# Shaping a minibinder for a bacterial dehydratase

The target is a bacterial 4a-hydroxytetrahydrobiopterin dehydratase, or possibly one domain of it. The site is a mostly helical surface with a loop at one end, where leucines lie among charged side chains.

Target sequence: MKDEKWIERKYMFSDYLKGVEFVSEAAKLSEDHNHHPFILIQYKAVIITLSSWNAKGLTKLDFDLAKQFDELFLLNEKAIIRK

Starting minibinder, 94 residues: SLRRELIRAFIEFLRAVKKAGRKARRFAEEMEKEFREAAKKGDKEALLEVVLKLLKKFILDMPIKDEKARERARKALREAIEALQEYAEDEDNN

The predicted pose of the binder on its target:
């Protein structure tokens, strides 16, 4: 329903395939924590929405996952490896 | 130099992970071995590649359960990411 609290992150990538790789890695983290966000790929944008409905709002797990997604984004978009 | 700063930051990150328990220590020891092999080459791109790979592996496998230890390791992780970005953007190979 509409009253759930959530965290939304929009990640902008310079390249479509960087976003796809990021999604694959984010999905692995989500599976390992048994906590699955909504993930939308909009070309070069990836939008992730986190919520813990069971706890009627956000939990520490939501915040911890969001931080890990942010770190993955930095490594994938700011990665130094040449093409 | 930026290369020296990256090496220092990554070693500090490994130290933080090693303090976080037996599983984390083994994880850090494996990372350190791979890091040192790449660092021996002296090549800028080899070092950047190995650090990027190992930081991603830490994030994906997250070997630390204790919250305080994880927070300390995450701070060191952020500093290593910044050092990686700075060295990568440097046009001089030091």
């Amino acid at each position: 329903m509409k009253d759930e609290k959530w965290i939304e992150r929009k990640y902008m990538f310079s390249d479509y395939l960087k976003g796809v790789e990021f999604v694959s890695e984010a999905a692995k983290l989500s599976e390992d924590h048994n906590h699955h966000p909504f993930i939308l790929i909009q070309y070069k944008a990836v939008i992730i929405t986190l919520s813990s409905w069971n706890a009627k709002g956000l939990t520490k797990l939501d915040f911890d996952l969001a931080k890990q997604f942010d770190e993955l984004f930095l490594l994938n978009e700011k990665a130094i490896i040449r093409k | 130099s930026l290369r020296r700063e990256l090496i220092r930051a990554f070693i500090e990150f490994l130290r933080a992970v090693k303090k976080a328990g037996r599983k984390a220590r083994r994880f850090a020891e494996e990372m350190e071995k791979e890091f040192r092999e790449a660092a021996k080459k002296g090549d800028k791109e080899a070092l950047l590649e190995v650090v990027l790979k190992l930081l991603k592996k830490f994030i994906l496998d997250m070997p630390i359960k204790d919250e305080k230890a994880r927070e300390r390791a995450r701070k060191a992780l952020r500093e290593a990411i910044e050092a990686l970005q700075e060295y990568a953007e440097d046009e001089d190979n030091n």

The binder initially meets the site through its third and fourth helices. Every structure and effect described here comes from computational prediction, with nothing measured. Each candidate makes one or more replacements in the parent sequence, meaning the best design so far, and is compared with it.

## 1. K40R

If K40R were the only difference from the parent sequence, would predicted binding stay the same? Yes, it is about level.

Position 40 is on the binder's second helix, where neither lysine nor arginine makes steady contact with the target. Preserving a charge away from the interface probably changes little, and the parent stays.

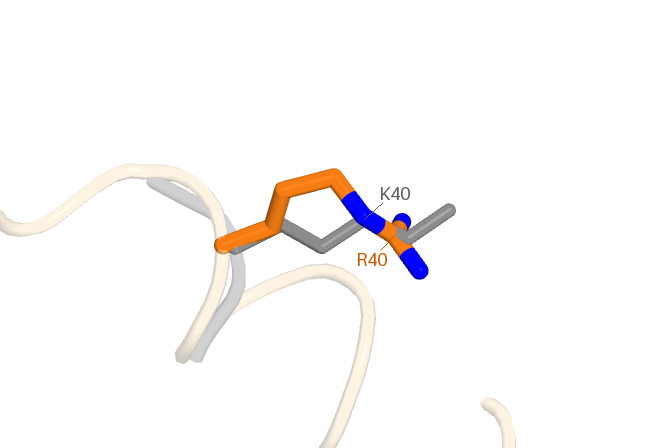
K40R has no target residue near enough to draw; close-ups show old side chains in gray, new ones in orange and target residues in blue. The close-ups each come from a single predicted structure, whose polar contacts are dashed; the text counts only contacts that most of the models share.

## 2. L60Y and R74Y

True or false: L60Y with R74Y raises predicted affinity. False; it goes down.

On the binder's third helix, L60 rests against the target's E25, L29 and L72, while R74 on the fourth forms a salt bridge with target E71. Tyrosine is bulkier than leucine and lacks arginine's charge, so either replacement could hurt. The model cannot place this candidate reliably, leaving its contacts unknown. Both replacements are dropped.

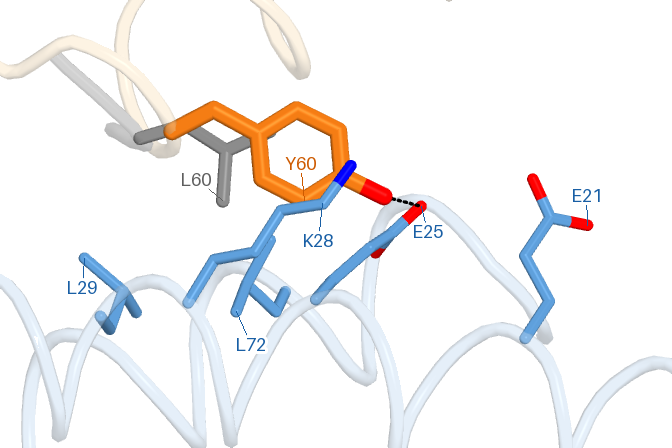
L60Y with target residues E21, E25, K28, L29 and L72.

## 3. L60R and A88F

What's the verdict on L60R with A88F? Neutral, with predicted binding about unchanged.

Binder R60 trades leucine's contacts for a salt bridge to target D32, but also lies against the like-charged target K28. On the fourth helix, F88 touches target I80 just as alanine does. Gains and losses may cancel, and the parent stays.

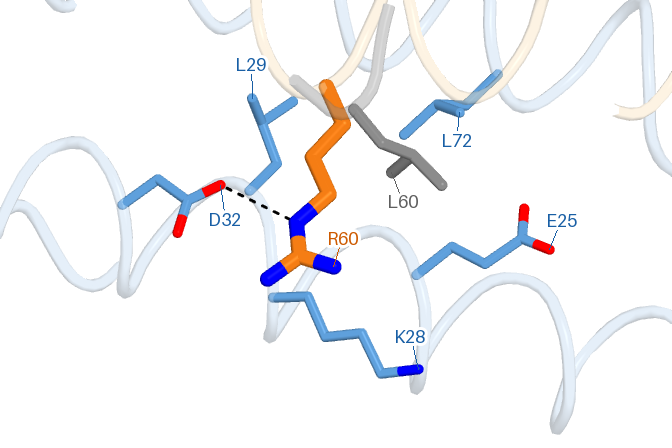
L60R with target residues E25, K28, L29, D32 and L72.

## 4. Q85V

Would predicted binding hold steady with Q85V alone? No, it increases sharply.

Glutamine and valine at this fourth-helix position both lie against target K78. Compact, nonpolar valine may suit the hydrocarbon stretch of that lysine better. It may also help the binder settle, since binder E45 and L48 now reach target I81, and binder I59 reaches target L29. This candidate becomes the parent sequence.

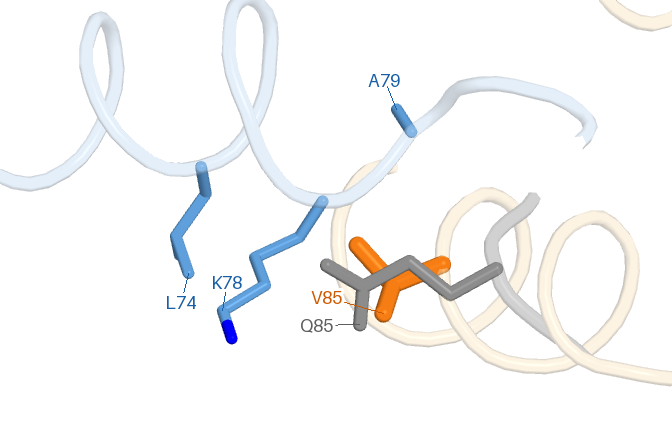
Q85V with target residues L74, K78 and A79.

## 5. V85R and D92E

True or false: V85R with D92E boosts modelled affinity. False; it falls a long way.

Binder R85 leaves target K78 to touch target L74 and hydrogen bond to its backbone. Binder E45 and L48 lose their hold on target I81. Loop position 92 has no steady target contact with either acid, so the long, charged arginine is the likelier cause, though it isn't tested alone. V85 and D92 stay.

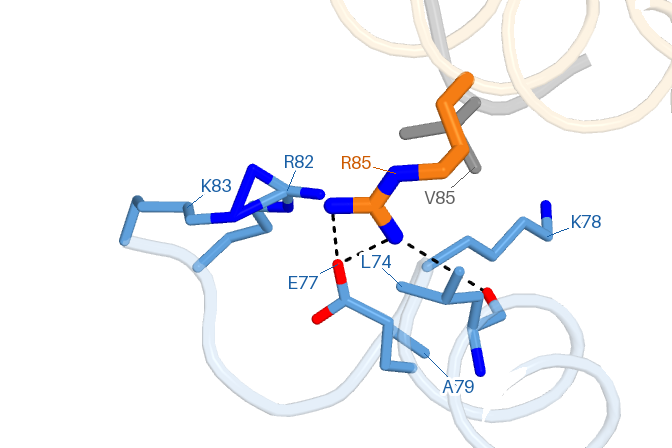
V85R with nearby target residues including L74, K78 and A79.

## 6. L77Q and R78V

How do L77Q and R78V fare together? Poorly, with much weaker predicted binding.

Binder L77 and R78, on the fourth helix, only graze target E71 in the parent. Q77 has no steady contact, V78 still grazes it, and binder L60 loses target L29. These small shifts hardly explain the drop. Losing a positive charge near the glutamate, or unsettling the helix, may contribute. Neither replacement is kept.

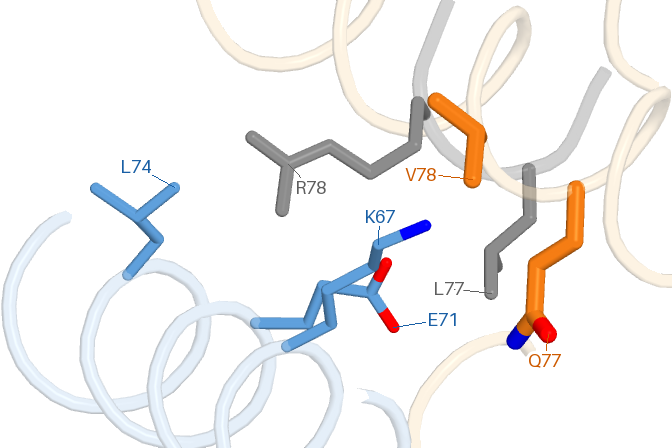
L77Q and R78V with target residues K67, E71 and L74.

## 7. L2A

If L2A were the only change, would computed binding remain the same? No, it decreases.

Position 2, on the binder's first helix, has no steady target contact before or after. Binder L55 even gains a contact with target L75, so the interface doesn't explain the result. The leucine may support the binder's own fold, and it stays.

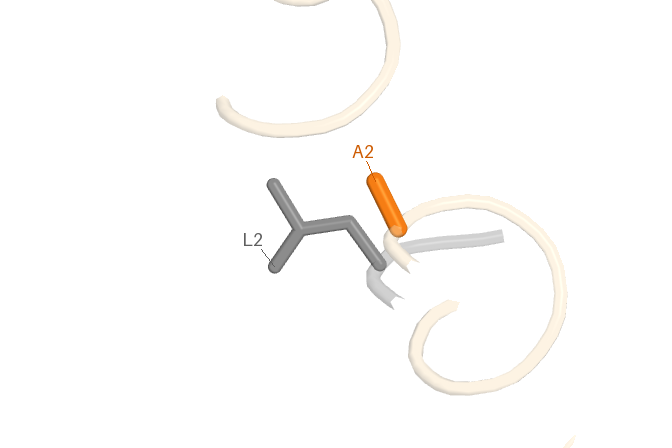
L2A, with no target residue close enough to draw.

## 8. R78M and D92E

True or false: R78M with D92E improves predicted affinity. False; it declines.

Binder M78 brushes target E71 as arginine does, and position 92 still makes no steady contact. Binder L55 gains target L75, but binder I59 and R74 lose target L29 and Q68, respectively. Both candidates that remove R78 fare worse, hinting that its charge helps, although each carries another replacement. The parent is unchanged.

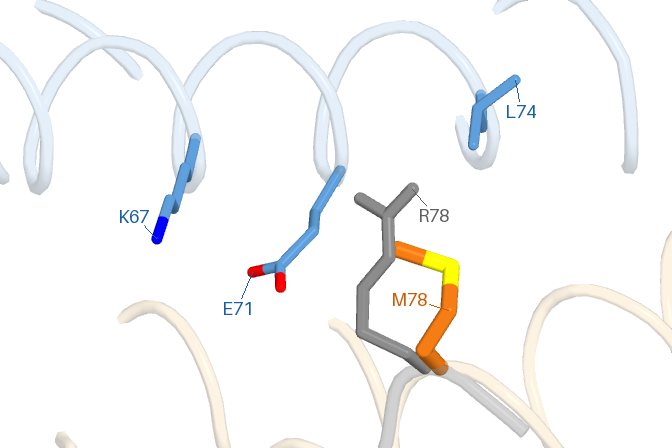
R78M with target residues K67, E71 and L74.

## 9. I59L and L60R

What's the verdict on I59L with L60R? Unfavourable: modelled binding is far weaker.

In the parent, both third-helix residues press on the target's L29 and L72. Binder L59 keeps L72 but swaps L29 for target E71, while R60 abandons both leucines, stays against target K28 and pairs with target D32. New salt bridges elsewhere don't rescue the design.

L60R is tolerated in candidate 3, with a different partner and parent, so the trouble may be I59L or the combined loss of nonpolar contact. Both are discarded.

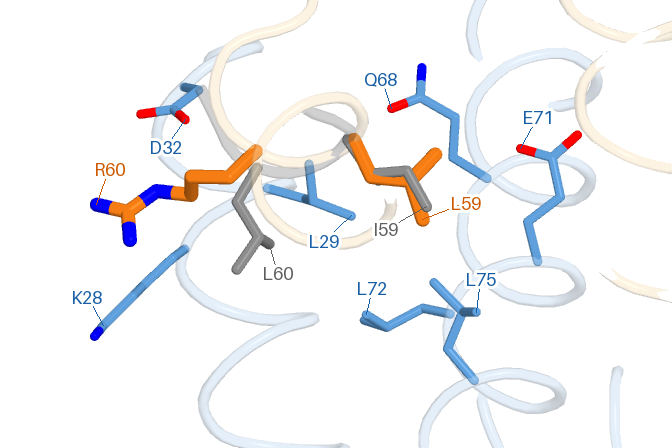
I59L and L60R with target residues including K28, L29, D32 and L72.

## 10. E89F

With E89F alone, would predicted binding stay level? No, it drops steeply.

Binder E89, on the fourth helix, only skims target K78. Phenylalanine makes fuller contact, but binder I59 loses target L29 and binder A88 loses target A79. The ring may shift the binder, and it removes a negative charge beside a lysine. E89 stays.

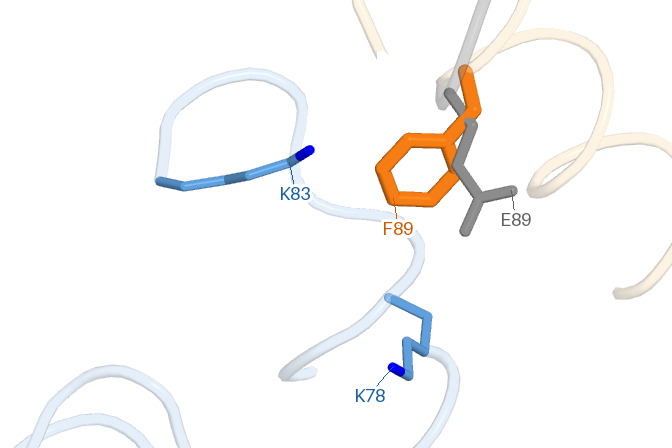
E89F with target residues K78 and K83.

## 11. L48A and E49N

True or false: L48A with E49N raises computed affinity. True, it goes up.

On the binder's third helix, A48 keeps leucine's contact with target I81, and position 49 has no steady contact either way. Binder K44 now reaches target I81 too, though binder I59 and R74 lose target L29 and Q68. A smaller side chain may let this end of the helix approach the target loop, but the credit belongs to the pair. Both enter the parent sequence.

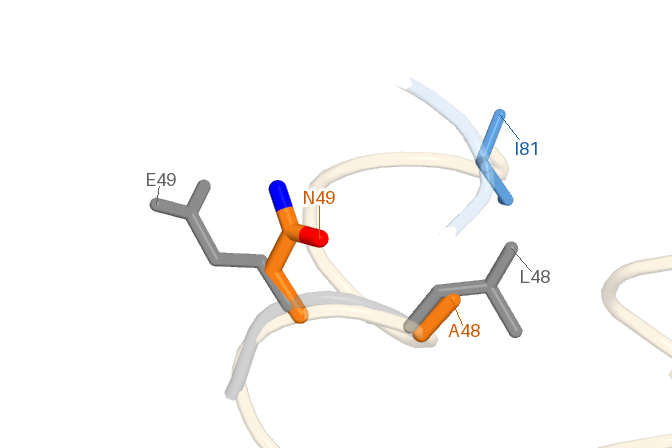
L48A and E49N with target residue I81.

## 12. K56H and E67D

Where does K56H with E67D land? Far below the parent in predicted binding.

Binder K56, on the third helix, forms salt bridges with the target's E21 and E25, lies along E25 and L75, and hydrogen bonds to N76. Shorter, mostly neutral histidine offers only hydrogen bonds to E25 and N76. On the fourth helix, binder D67 keeps glutamate's salt bridge to target K60 but sits near the like-charged target D64. Either change could be costly, and neither is kept.

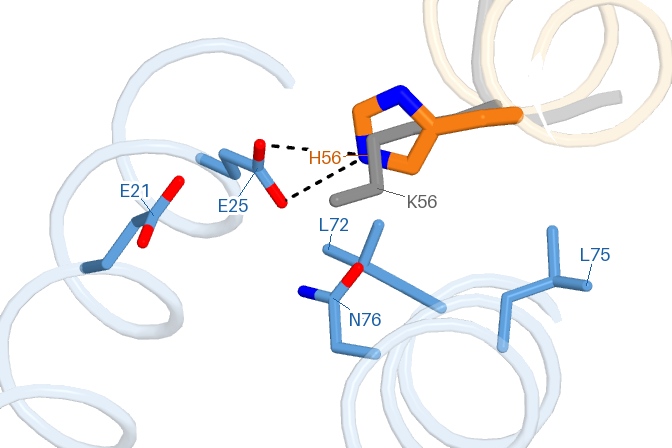
K56H with target residues E21, E25, L72, L75 and N76.

## 13. I81R

If I81R were the binder's only change, would modelled binding be unaffected? No, it decreases greatly.

Binder I81, on the fourth helix, nestles against the target's E71, L74 and L75. Arginine keeps the leucine contacts but loses E71, despite their opposite charges. Binder L52 and A88 also lose target A79. A charged group probably fits badly among these leucines, so isoleucine stays.

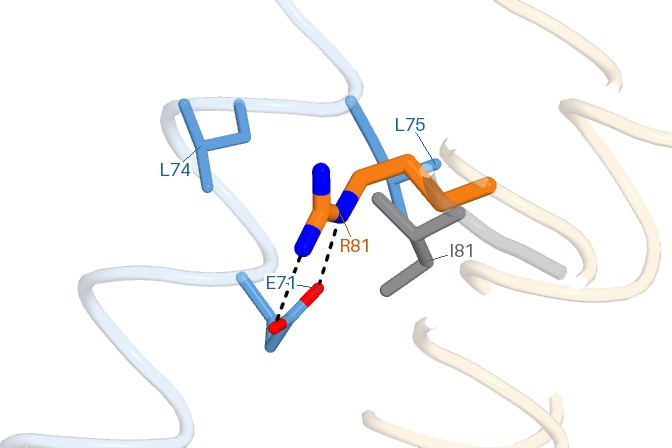
Binder replacement I81R with target residues E71, L74 and L75.

## 14. K56R

True or false: K56R strengthens predicted binding. False; it becomes much weaker.

Binder R56 retains the salt bridge to target E25 and the hydrogen bond to target N76. It loses lysine's pairing with target E21 and its snug fit along target E25 and L75. Positive charge alone appears insufficient: like histidine's ring, arginine's broad tip may fit less well than a slender lysine. K56 stays.

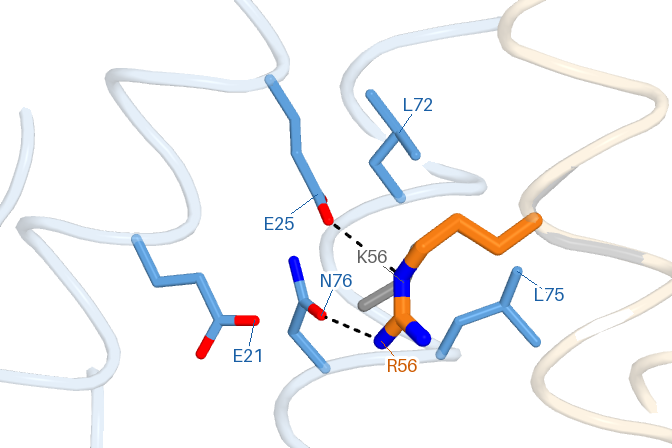
K56R with target residues E21, E25, L72, L75 and N76.

## 15. M31F and V85Q

What's the verdict on M31F with V85Q? Unfavourable, with a large fall in computed binding.

Position 31, on the binder's second helix, has no steady target contact with either side chain. Binder Q85 touches the target's K78 and A79 as valine does, but binder L52 and A88 lose A79. The result agrees with the preference for valine in candidate 4, although M31F may contribute. The parent stands.

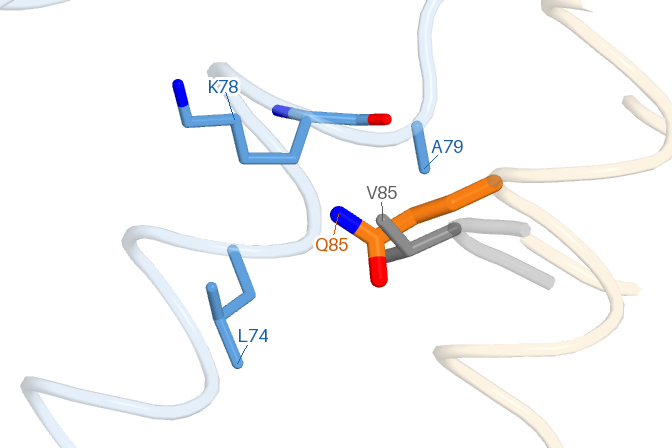
V85Q with target residues L74, K78 and A79.

## 16. L52V and P63R

Would predicted binding remain the same with L52V and P63R? No, it increases.

On the third helix, binder V52 keeps target A79 and exchanges target I80 for L75. In the binder's following loop, P63 has no steady contact, whereas R63 forms a salt bridge with target D32. Unlike L60R, this reaches the aspartate without sacrificing a leucine at the interface.

Either replacement may drive the gain, which comes even as binder E67 loses target K60 and binder I81 loses target L75. Both join the parent sequence.

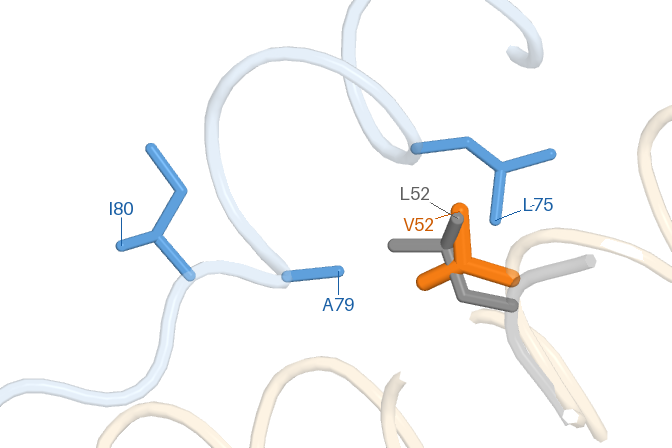
L52V with target residues L75, A79 and I80.

## 17. I11R

True or false: I11R lifts modelled affinity. False; it stays about level.

Neither isoleucine nor arginine at this position on the binder's first helix touches the target steadily. The new charge has no evident partner across the interface, and it isn't carried forward.

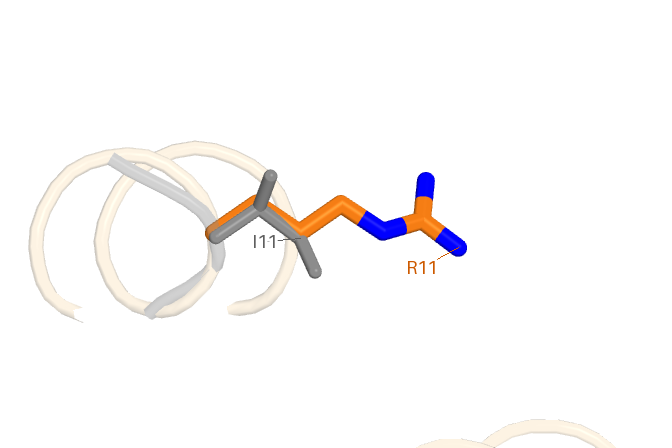
I11R, with no target residue near enough to draw.

## 18. L55V

What's the call on L55V? Neutral, with predicted binding much the same.

Valine preserves leucine's contact from the binder's third helix to target L75, although binder L60 loses target L72. Either nonpolar side chain seems adequate here, and the parent keeps L55.

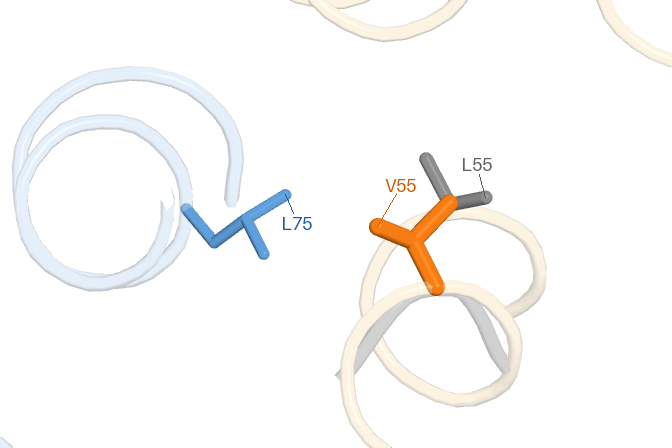
L55V with target residue L75.

## What this target wants

The best design is candidate 16, carrying L48A, E49N, L52V, P63R and Q85V. Its interface is modelled with confidence, and its predicted binding is far better than the starting design's.

Final sequence: SLRRELIRAFIEFLRAVKKAGRKARRFAEEMEKEFREAAKKGDKEALANVVVKLLKKFILDMRIKDEKARERARKALREAIEALVEYAEDEDNN

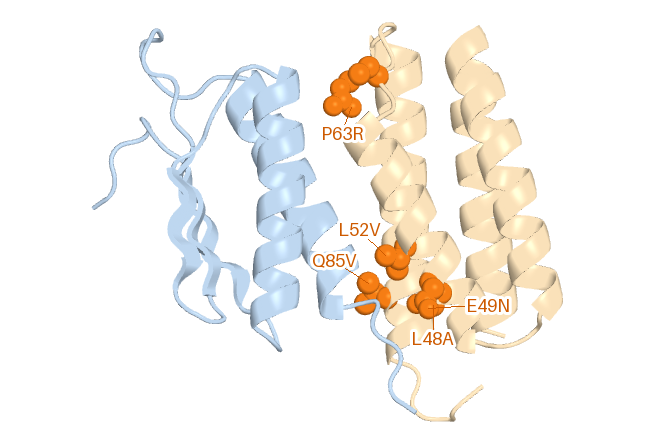
The final complex, with the target pale blue, the binder pale orange and side chains that differ from the start as orange spheres.

The predictions favor nonpolar side chains along the target's leucines: binder V52 and L55 against L75, I59 and L60 against L72, and I81 against L74. Near the target loop they favor compact residues, most clearly binder V85 against K78, and possibly A48 against I81.

Charges appear to work best in specific places. Binder position 56 favors lysine, which meets the target's E25, L75 and N76. In the final model, binder D61, R63 and R74 pair with the target's K28, D32 and E71, respectively.

The predictions argue against arginine at binder positions 56 and 81, phenylalanine at 89, and trimming L2 to alanine. With less certainty, since these changes come in pairs, they discourage arginine at binder position 85, removing R78, and altering I59 and L60 together.